# Shaping an antibody against a charged strand surface of a Bacteroides protein

A surface rich in both acidic and basic side chains poses an awkward chemical problem. A binder must replace the water it strips from those charges, and a group that attracts one may repel its neighbour. The site considered here, on a T9SS type A sorting domain-containing protein from Bacteroides, mixes such charges with a few hydrophobic side chains across its strands and loops.

Target sequence: MYLSPNPTKGYCCIEGTDSEKIRDVKIFNLSGKIEREFFSNKFDISNMEKGIYLVQVSTENTRCSLKLVKE

Starting antibody Fv: VH: QVQLQESGPGLVKPSETLSLTCTVSGYSISGGAFWGWIRQPPGKGLEWIGSIRSDGKSYYNPSLKTRVTISVDTSKNQFSLKLSSVTAADTAVYYCARGPDSPYPDDDSANYLYSIWGQGTMVTVSS VL: QSALTQPPSASGSPGQSVTISCTGTSSNIGGNDYVSWYQQHPGKAPKLMIYEVSRRPSGVPDRFSGSKSGNTASLTVSGLQAEDEADYYCSSGTSDNTAVFGGGTKLTVL

A model of the two together, with the target as the first chain:
Amino acid sequence: MYLSPNPTKGYCCIEGTDSEKIRDVKIFNLSGKIEREFFSNKFDISNMEKGIYLVQVSTENTRCSLKLVKE
Amino acid sequence: QVQLQESGPGLVKPSETLSLTCTVSGYSISGGAFWGWIRQPPGKGLEWIGSIRSDGKSYYNPSLKTRVTISVDTSKNQFSLKLSSVTAADTAVYYCARGPDSPYPDDDSANYLYSIWGQGTMVTVSS
Amino acid sequence: QSALTQPPSASGSPGQSVTISCTGTSSNIGGNDYVSWYQQHPGKAPKLMIYEVSRRPSGVPDRFSGSKSGNTASLTVSGLQAEDEADYYCSSGTSDNTAVFGGGTKLTVL
């Protein structure tokens, strides 16, 4: 499971998993605060500040944390 | 954890304005979600009142649109409901609720989905 | 006079399956996949069980499933348990970016 593109200017897609198995997607800043929550494998974060974020992807069977770089 | 809490008067006189506030914790209102108001008359079903997106754009149930205003106060992390000219038919439990962020900035279709709900507050319209 | 029509009641015995229907029009259920289902126990707030016709949010068991065909959405509850006794509401987005709810179905576990 991985994010593409990464780094991103806004648009991002969760790859390497069946999108129908995704339960929710949460984006955290480095201080641990939730910035976004999506019920989608695709999203646009163009309005977020540049930086490093943690993307938590919950599926039917797993929960993965992925680094996302916003430019 | 994201939590929502309704507050406001539990009793409102006919012809007056019902005014409720939802206080949001654990999430910033400016985070891009739709924030909704839903009500339920005693013993009856759910009725969608309307919603507001974090940029201030709002949508209203057509049957209530002339009497409803939903607003957001980002400095207090709150959103509110005003329903004017109330009658006994407006007696209900009022819920505030939050849906997920829209995946795209121009996509307003997320209005069907409310993943987090307040506990609800009873408002009675009576003389 | 709900925009979406649900049967007022449904029932089943423990371990059985029950399907609750939700019928709308081409301007809501028939026109998009913006269909959700909510469970409400007495005195409690609704809980999201299904979104986008058939998807389960985190914390919802897989015995809850959703589908649609034409203008009708369905919620199926399999392996019925006593705690499934509740009111169930469907909801749909509309072509005007508003939302509508069904009238609700009281599910009784016998």
């Amino acid at each position: 499971m991985y994010l593409s593109p990464n780094p991103t200017k806004g648009y991002c897609c969760i790859e390497g998993t069946d999108s129908e198995k995704i339960r929710d997607v949460k984006i955290f800043n480095l201080s641990g605060k939730i910035e976004r929550e999506f019920f989608s494998n695709k999203f646009d974060i163009s309005n977020m500040e540049k930086g490093i974020y943690l993307v938590q992807v919950s599926t039917e069977n797993t929960r993965c944390s992925l680094k996302l770089v916003k430019e | 954890q994201v939590q929502l809490q309704e507050s406001g008067p539990g009793l409102v006189k006919p012809s007056e304005t019902l005014s409720l506030t939802c206080t949001v914790s654990g999430y910033s209102i400016s985070g891009g979600a739709f924030w909704g108001w839903i009500r339920q008359p005693p013993g009856k079903g759910l009725e969608w009142i309307g919603s507001i997106r974090s940029d201030g754009k709002s949508y209203y149930n057509p049957s209530l649109k002339t009497r409803v205003t939903i607003s957001v106060d980002t400095s207090k992390n709150q959103f509110s409901l005003k329903l004017s000219s109330v009658t006994a038919a407006d007696t209900a439990v009022y819920y505030c609720a939050r849906g997920p962020d829209s995946p795209y900035p121009d996509d307003d279709s997320a209005n069907y989905l409310y993943s987090i709900w307040g506990q609800g507050t009873m408002v009675t319209v009576s003389s | 006079q709900s925009a979406l029509t649900q049967p007022p009641s449904a029932s089943g015995s423990p371990g059985q399956s029950v399907t609750i229907s939700c019928t709308g029009t081409s301007s809501n259920i028939g026109g998009n996949d913006y269909v959700s289902w909510y469970q409400q126990h007495p005195g409690k707030a609704p809980k999201l069980m299904i979104y986008e016709v058939s998807r389960r949010p985190s914390g919802v068991p897989d015995r809850f499933s959703g589908s649609k065909s034409g203008n009708t959405a369905s919620l199926t509850v399999s392996g019925l348990q006593a705690e499934d006794e509740a009111d169930y509401y469907c909801s749909s987005g509309t072509s005007d970016n508003t939302a509508v709810f069904g009238g609700g179905t009281k599910l009784t576990v016998l």

Residues are numbered sequentially along each chain, not by an antibody convention. All structures and binding outcomes are computed, so they are plausible estimates rather than measurements. Each round alters the baseline, meaning the best design so far, and is judged against it.

## 1. Light-chain R56W

Light-chain R56, in CDR-L2, forms a salt bridge with target E60 but lies near the positively charged target R23. When R56W is introduced, the predicted complex is tighter, and the variant becomes the baseline. The tryptophan rests against R23. Replacing repulsion with an aromatic face, a good partner for arginine, probably outweighs the lost salt bridge.

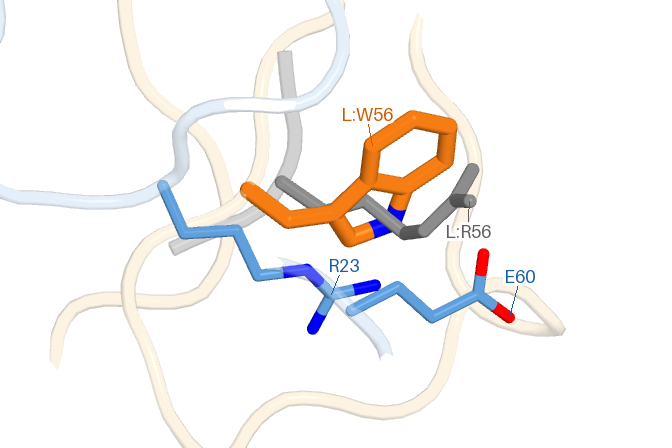
Light-chain R56W beside target R23 and E60, with the old side chain gray, the new one orange and target residues blue. These views use one predicted model apiece and draw its polar contacts as dashes; a bond that most other predictions lack is treated as absent in the text.

## 2. Heavy-chain Y104G + light-chain P57F

Heavy-chain Y104, in CDR-H3, lies against target Y11, while light-chain P57, in CDR-L2, grazes target R23 and D24. The variant shows reduced predicted binding and is set aside. No reliable arrangement of the complex emerges, so contacts cannot explain the loss. Gaining a glycine and losing a proline could each loosen a loop.

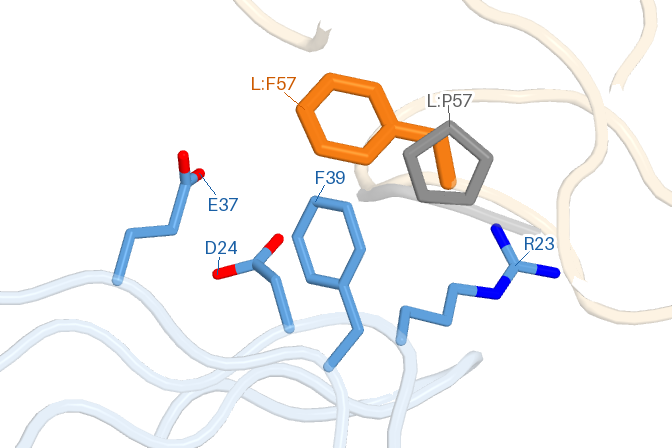
Light-chain P57F with target R23, D24, E37 and F39.

## 3. Light-chain P57H

Light-chain P57, on the fringe of target R23 and D24, now changes alone. The prediction for P57H is worse binding, and the baseline stands. The histidine reaches target F39 and light-chain D62 pairs with R23, while heavy-chain Y104 leaves target Y11. Since the new contacts do not compensate, proline's value may lie in restraining the backbone.

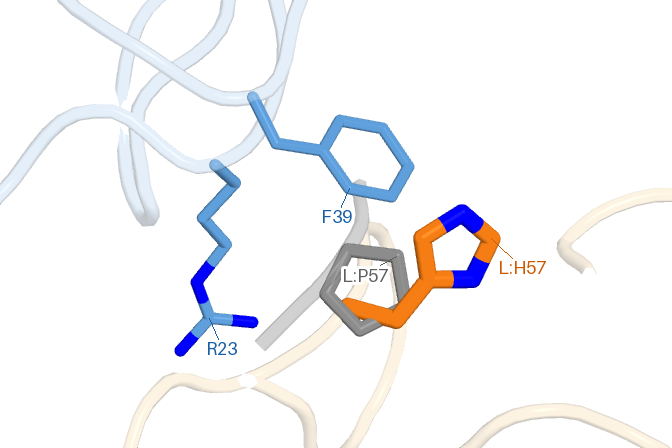
Light-chain P57H with target R23 and F39.

## 4. Heavy-chain S102P + P105L

In CDR-H3, heavy-chain S102 brushes target F38, and P105 sits against target D44. With S102P + P105L, predicted affinity improves greatly, and both substitutions are carried forward.

The new residues keep the same partners. Elsewhere, heavy-chain G26 gains a backbone hydrogen bond with target I34 and heavy-chain Y27 engages target E37, while light-chain Y51 and R55 lose hydrogen bonds to the target backbone. Relocating the proline may favor a loop shape that seats the heavy chain better, though neither substitution can be credited alone.

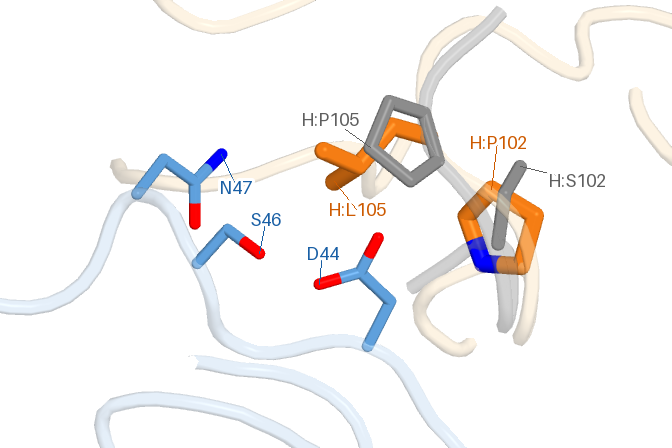
Heavy-chain S102P + P105L with target D44, S46 and N47.

## 5. Heavy-chain R98S

Heavy-chain R98, at the base of CDR-H3, forms a salt bridge with target E37. In the R98S variant, predicted recognition is poorer than in the baseline, so arginine stays. Serine finds no lasting partner, heavy-chain Y27 rearranges its contacts, and heavy-chain G26 loses its bond to target I34. A short, neutral side chain presumably leaves E37 without its countercharge.

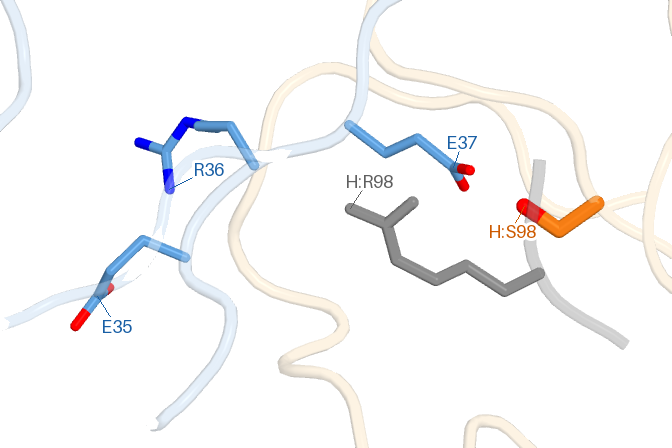
Heavy-chain R98S with target E35, R36 and E37.

## 6. Heavy-chain P100V + light-chain S58Y

Heavy-chain P100, in CDR-H3, presses on target F39, and light-chain S58, in CDR-L2, skims target R23, D24 and S58. When both are replaced, the modelled complex is weaker, and neither substitution is kept.

Valine touches target E37, F38 and F39, and tyrosine meets target S58 and R63. However, heavy-chain S115 leaves F39, and light-chain P57 and V60 lose their backbone hydrogen bonds to R23. The added contacts seem to displace more useful ones.

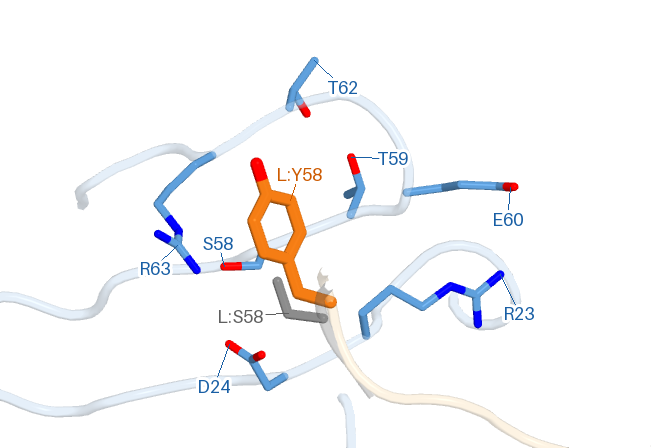
Light-chain S58Y with nearby target residues, including R23, D24, S58 and R63.

## 7. Heavy-chain G31D + P103S

Heavy-chain G31, in CDR-H1, just reaches target R36 and N47. Heavy-chain P103, in CDR-H3, rests on target S40 and shares a backbone hydrogen bond with target D44. The variant shows sharply reduced predicted binding and is discarded. Its placement is too uncertain to interpret, although losing either glycine's freedom or proline's rigidity could distort a loop.

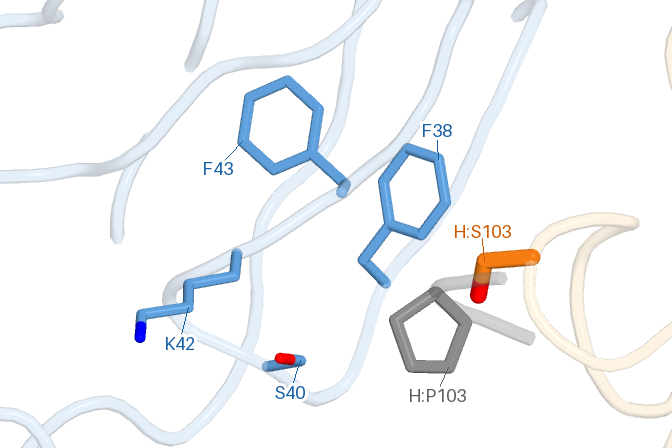
Heavy-chain P103S, laid onto the baseline's pose, with target F38, S40, K42 and F43.

## 8. Heavy-chain R98G + light-chain Y51I

Heavy-chain R98 pairs with target E37, while light-chain Y51, a framework residue, lies against target F39. The computed verdict on this pair is far worse binding, leaving the baseline unchanged.

Isoleucine still meets F39, but glycine has no stable contact, and heavy-chain G26 and S28 lose their backbone bonds with target I34. The missing salt bridge probably contributes, as in round 5, but the share due to Y51I is unknown.

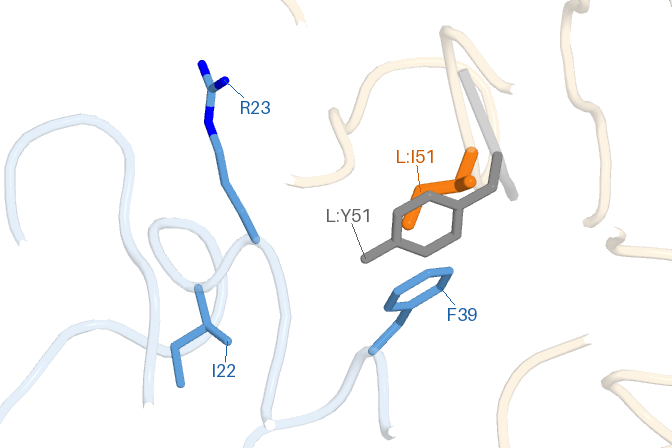
Light-chain Y51I with target I22, R23 and F39.

## 9. Heavy-chain L105H + light-chain Y51F

Heavy-chain L105 contacts target D44, and light-chain Y51 contacts target F39. With L105H + Y51F, predicted affinity falls, and the pair is dropped. Phenylalanine preserves the F39 contact, whereas histidine scarcely reaches D44, and CDR-H1 loses hydrogen bonds to target I34 and E37. Looser packing at heavy-chain position 105 is a plausible cause, though it is not tested alone.

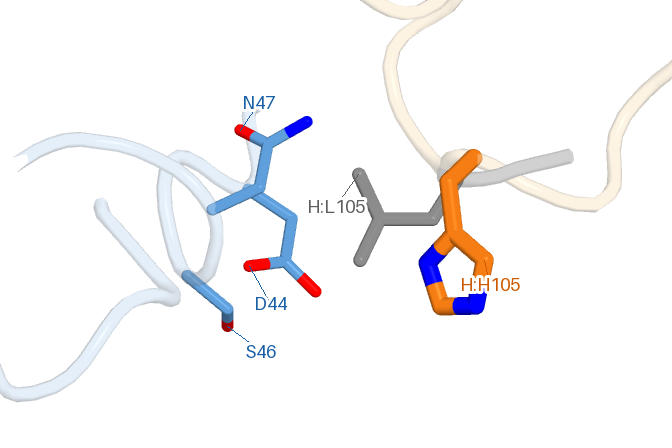
Heavy-chain L105H with target D44, S46 and N47.

## 10. Heavy-chain S115F + light-chain W56R

Heavy-chain S115, in CDR-H3, hydrogen-bonds to target E37 and touches F39, while light-chain W56 lies on target R23. In this variant, predicted recognition is far poorer than in the baseline, which is retained.

Phenylalanine contacts E37 and F39 but cannot supply serine's hydrogen bond, and the restored arginine again puts positive charge beside R23. Round 1 suggests that the reversion is costly; covering a carboxylate with a nonpolar ring may add to the penalty.

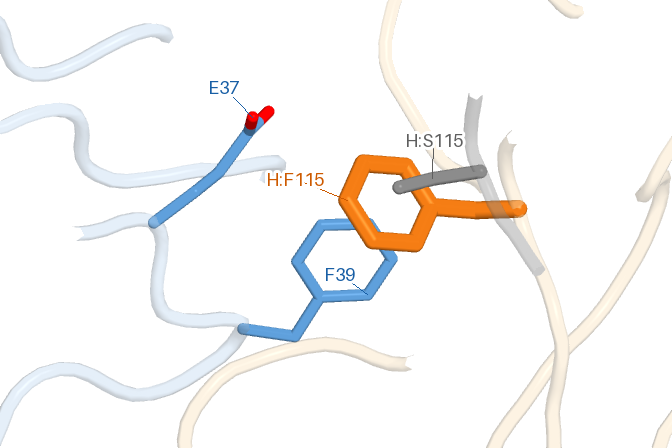
Heavy-chain S115F with target E37 and F39.

## 11. Heavy-chain Y104E + light-chain Y51H

Heavy-chain Y104 has no persistent target contact in this baseline, and light-chain Y51 still leans on target F39. When Y104E + Y51H is introduced, the predicted complex is tighter, giving a new baseline.

Histidine keeps the F39 contact and glutamate finds no steady partner, so the contacts do not explain the gain. A smaller polar ring may suit the edge of F39, or glutamate may suit an exposed loop position.

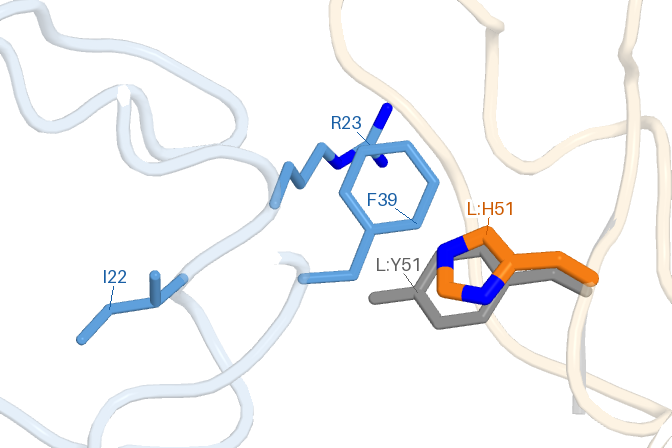
Light-chain Y51H with target I22, R23 and F39.

## 12. Heavy-chain D101E + light-chain P57L

Heavy-chain D101, in CDR-H3, fits against target R36 and F38 and hydrogen-bonds to the E37 backbone. The backbone of light-chain P57 bonds to target R23. The variant shows greatly reduced predicted binding and is rejected. It yields no trustworthy pose. Glutamate may be too long for aspartate's hydrogen-bond geometry, and round 3 already suggests a cost for losing this proline.

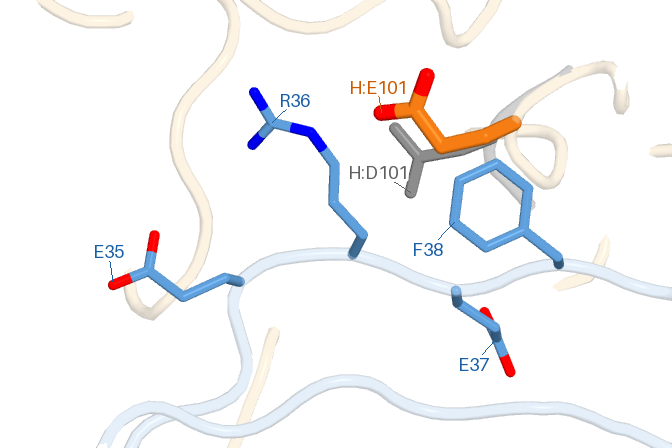
Heavy-chain D101E with target E35, R36, E37 and F38.

## 13. Heavy-chain Y27G + L113Y

Heavy-chain Y27, in CDR-H1, covers target I34, and heavy-chain L113, in CDR-H3, abuts target F39. The prediction for Y27G + L113Y is much worse binding, so the baseline holds.

Both new residues make only glancing contact. Heavy-chain V2 now touches I34, but heavy-chain S30 loses its hydrogen bonds to target E35. Removing one side chain and enlarging another may spoil the fit at both hydrophobic spots.

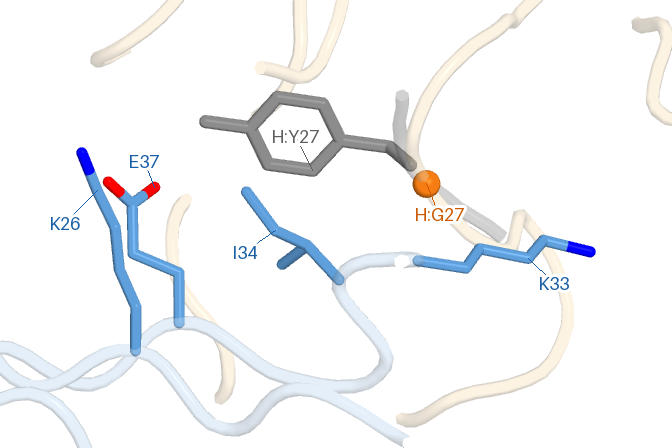
Heavy-chain Y27G with target K26, K33, I34 and E37.

## 14. Heavy-chain Y27P + L105A

Heavy-chain Y27 and L105 rest on target I34 and D44, respectively. With Y27P + L105A, computed affinity declines, and neither substitution is adopted. Proline still contacts I34, but heavy-chain G26 and S28 lose their backbone bonds to it, and alanine hardly reaches D44. Proline may disturb the backbone pairing, while alanine may be too short.

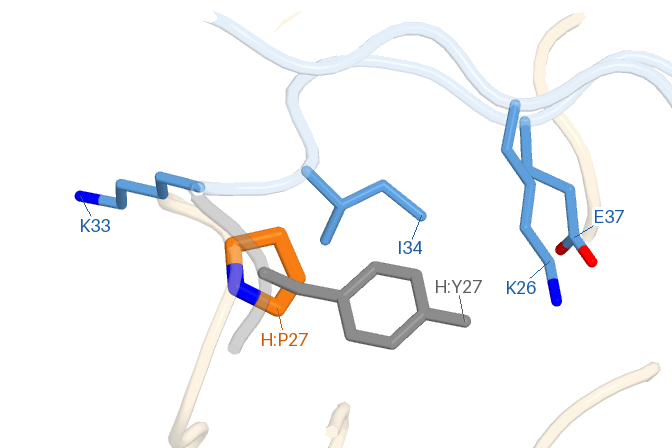
Heavy-chain Y27P with target K26, K33, I34 and E37.

## 15. Heavy-chain P102K

Heavy-chain P102 makes only marginal contact with target F38. In the P102K variant, predicted recognition is far poorer than in the baseline, and proline remains.

Lysine touches F38 just as lightly. Heavy-chain L105 gains contact with target S46, while heavy-chain S30 loses its bonds to target E35. So large an effect from a peripheral residue suggests that proline shapes CDR-H3, although the added charge could also matter.

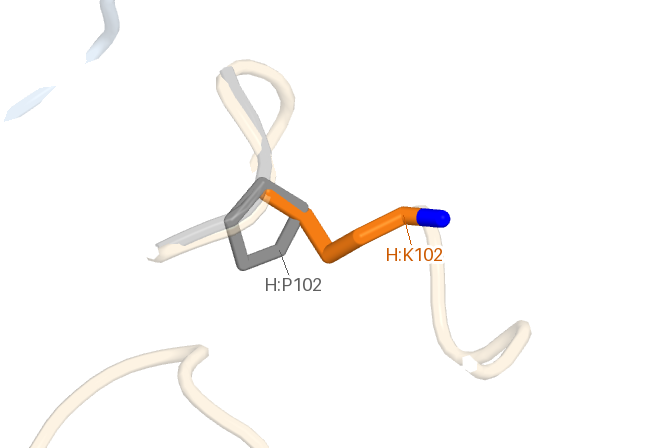
Heavy-chain P102K, with no target residue near enough to be drawn.

## 16. Heavy-chain S28R

Heavy-chain S28, in CDR-H1, pairs its backbone with target I34 and hydrogen-bonds to target E35. When S28R is introduced, the predicted complex is weaker, so serine is kept. Arginine merely brushes I34 and forms no salt bridge with E35. Close backbone approach apparently matters more here than an opposite charge.

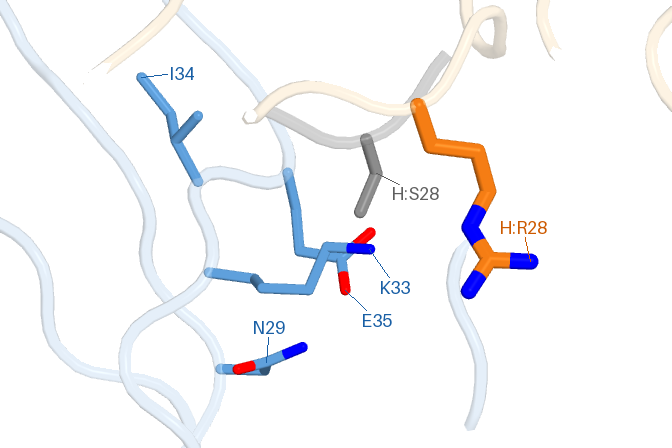
Heavy-chain S28R with target N29, K33, I34 and E35.

## The resulting design and what the target favors

The best design carries heavy-chain S102P + Y104E + P105L and light-chain Y51H + R56W. It is predicted to bind far better than the starting antibody, with a confidently modelled interface.

Final sequence: VH: QVQLQESGPGLVKPSETLSLTCTVSGYSISGGAFWGWIRQPPGKGLEWIGSIRSDGKSYYNPSLKTRVTISVDTSKNQFSLKLSSVTAADTAVYYCARGPDPPELDDDSANYLYSIWGQGTMVTVSS VL: QSALTQPPSASGSPGQSVTISCTGTSSNIGGNDYVSWYQQHPGKAPKLMIHEVSRWPSGVPDRFSGSKSGNTASLTVSGLQAEDEADYYCSSGTSDNTAVFGGGTKLTVL

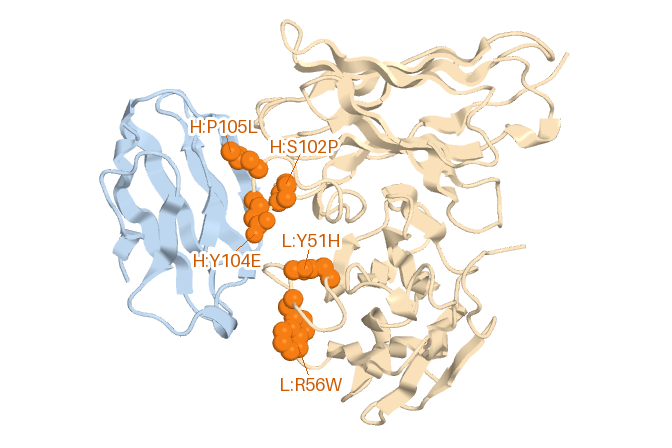
The whole final complex, with the target pale blue, the binder pale orange and side chains that differ from the start as orange spheres.

Along the target strand from I34 to F38, the predictions favor backbone pairing supported by well-fitted side chains. Heavy-chain G26 and S28 bond to the I34 backbone while Y27 covers that residue, and the small hydroxyl-bearing S28 and S30 engage target E35. Target E37 is best served by the positive charge of heavy-chain R98 and the hydrogen bonds of heavy-chain D101.

Target F39 is the hydrophobic centre, surrounded by heavy-chain P100, L113 and S115 and light-chain L48 and H51. Target R23 favors an aromatic face at light-chain position 56, with backbone hydrogen bonds from light-chain P57 and V60. Near target D44, the preferred CDR-H3 has prolines at 102 and 103 and leucine at 105. Support for heavy-chain E104 and L105 and light-chain H51 comes only from paired substitutions.

The predictions argue against placing positive charge beside target R23, removing the salt bridge to target E37, or replacing heavy-chain P102 or light-chain P57, whose importance exceeds their modest contacts. They also discourage bulk at the interface serines, where a larger side chain tends to come at the expense of existing hydrogen bonds.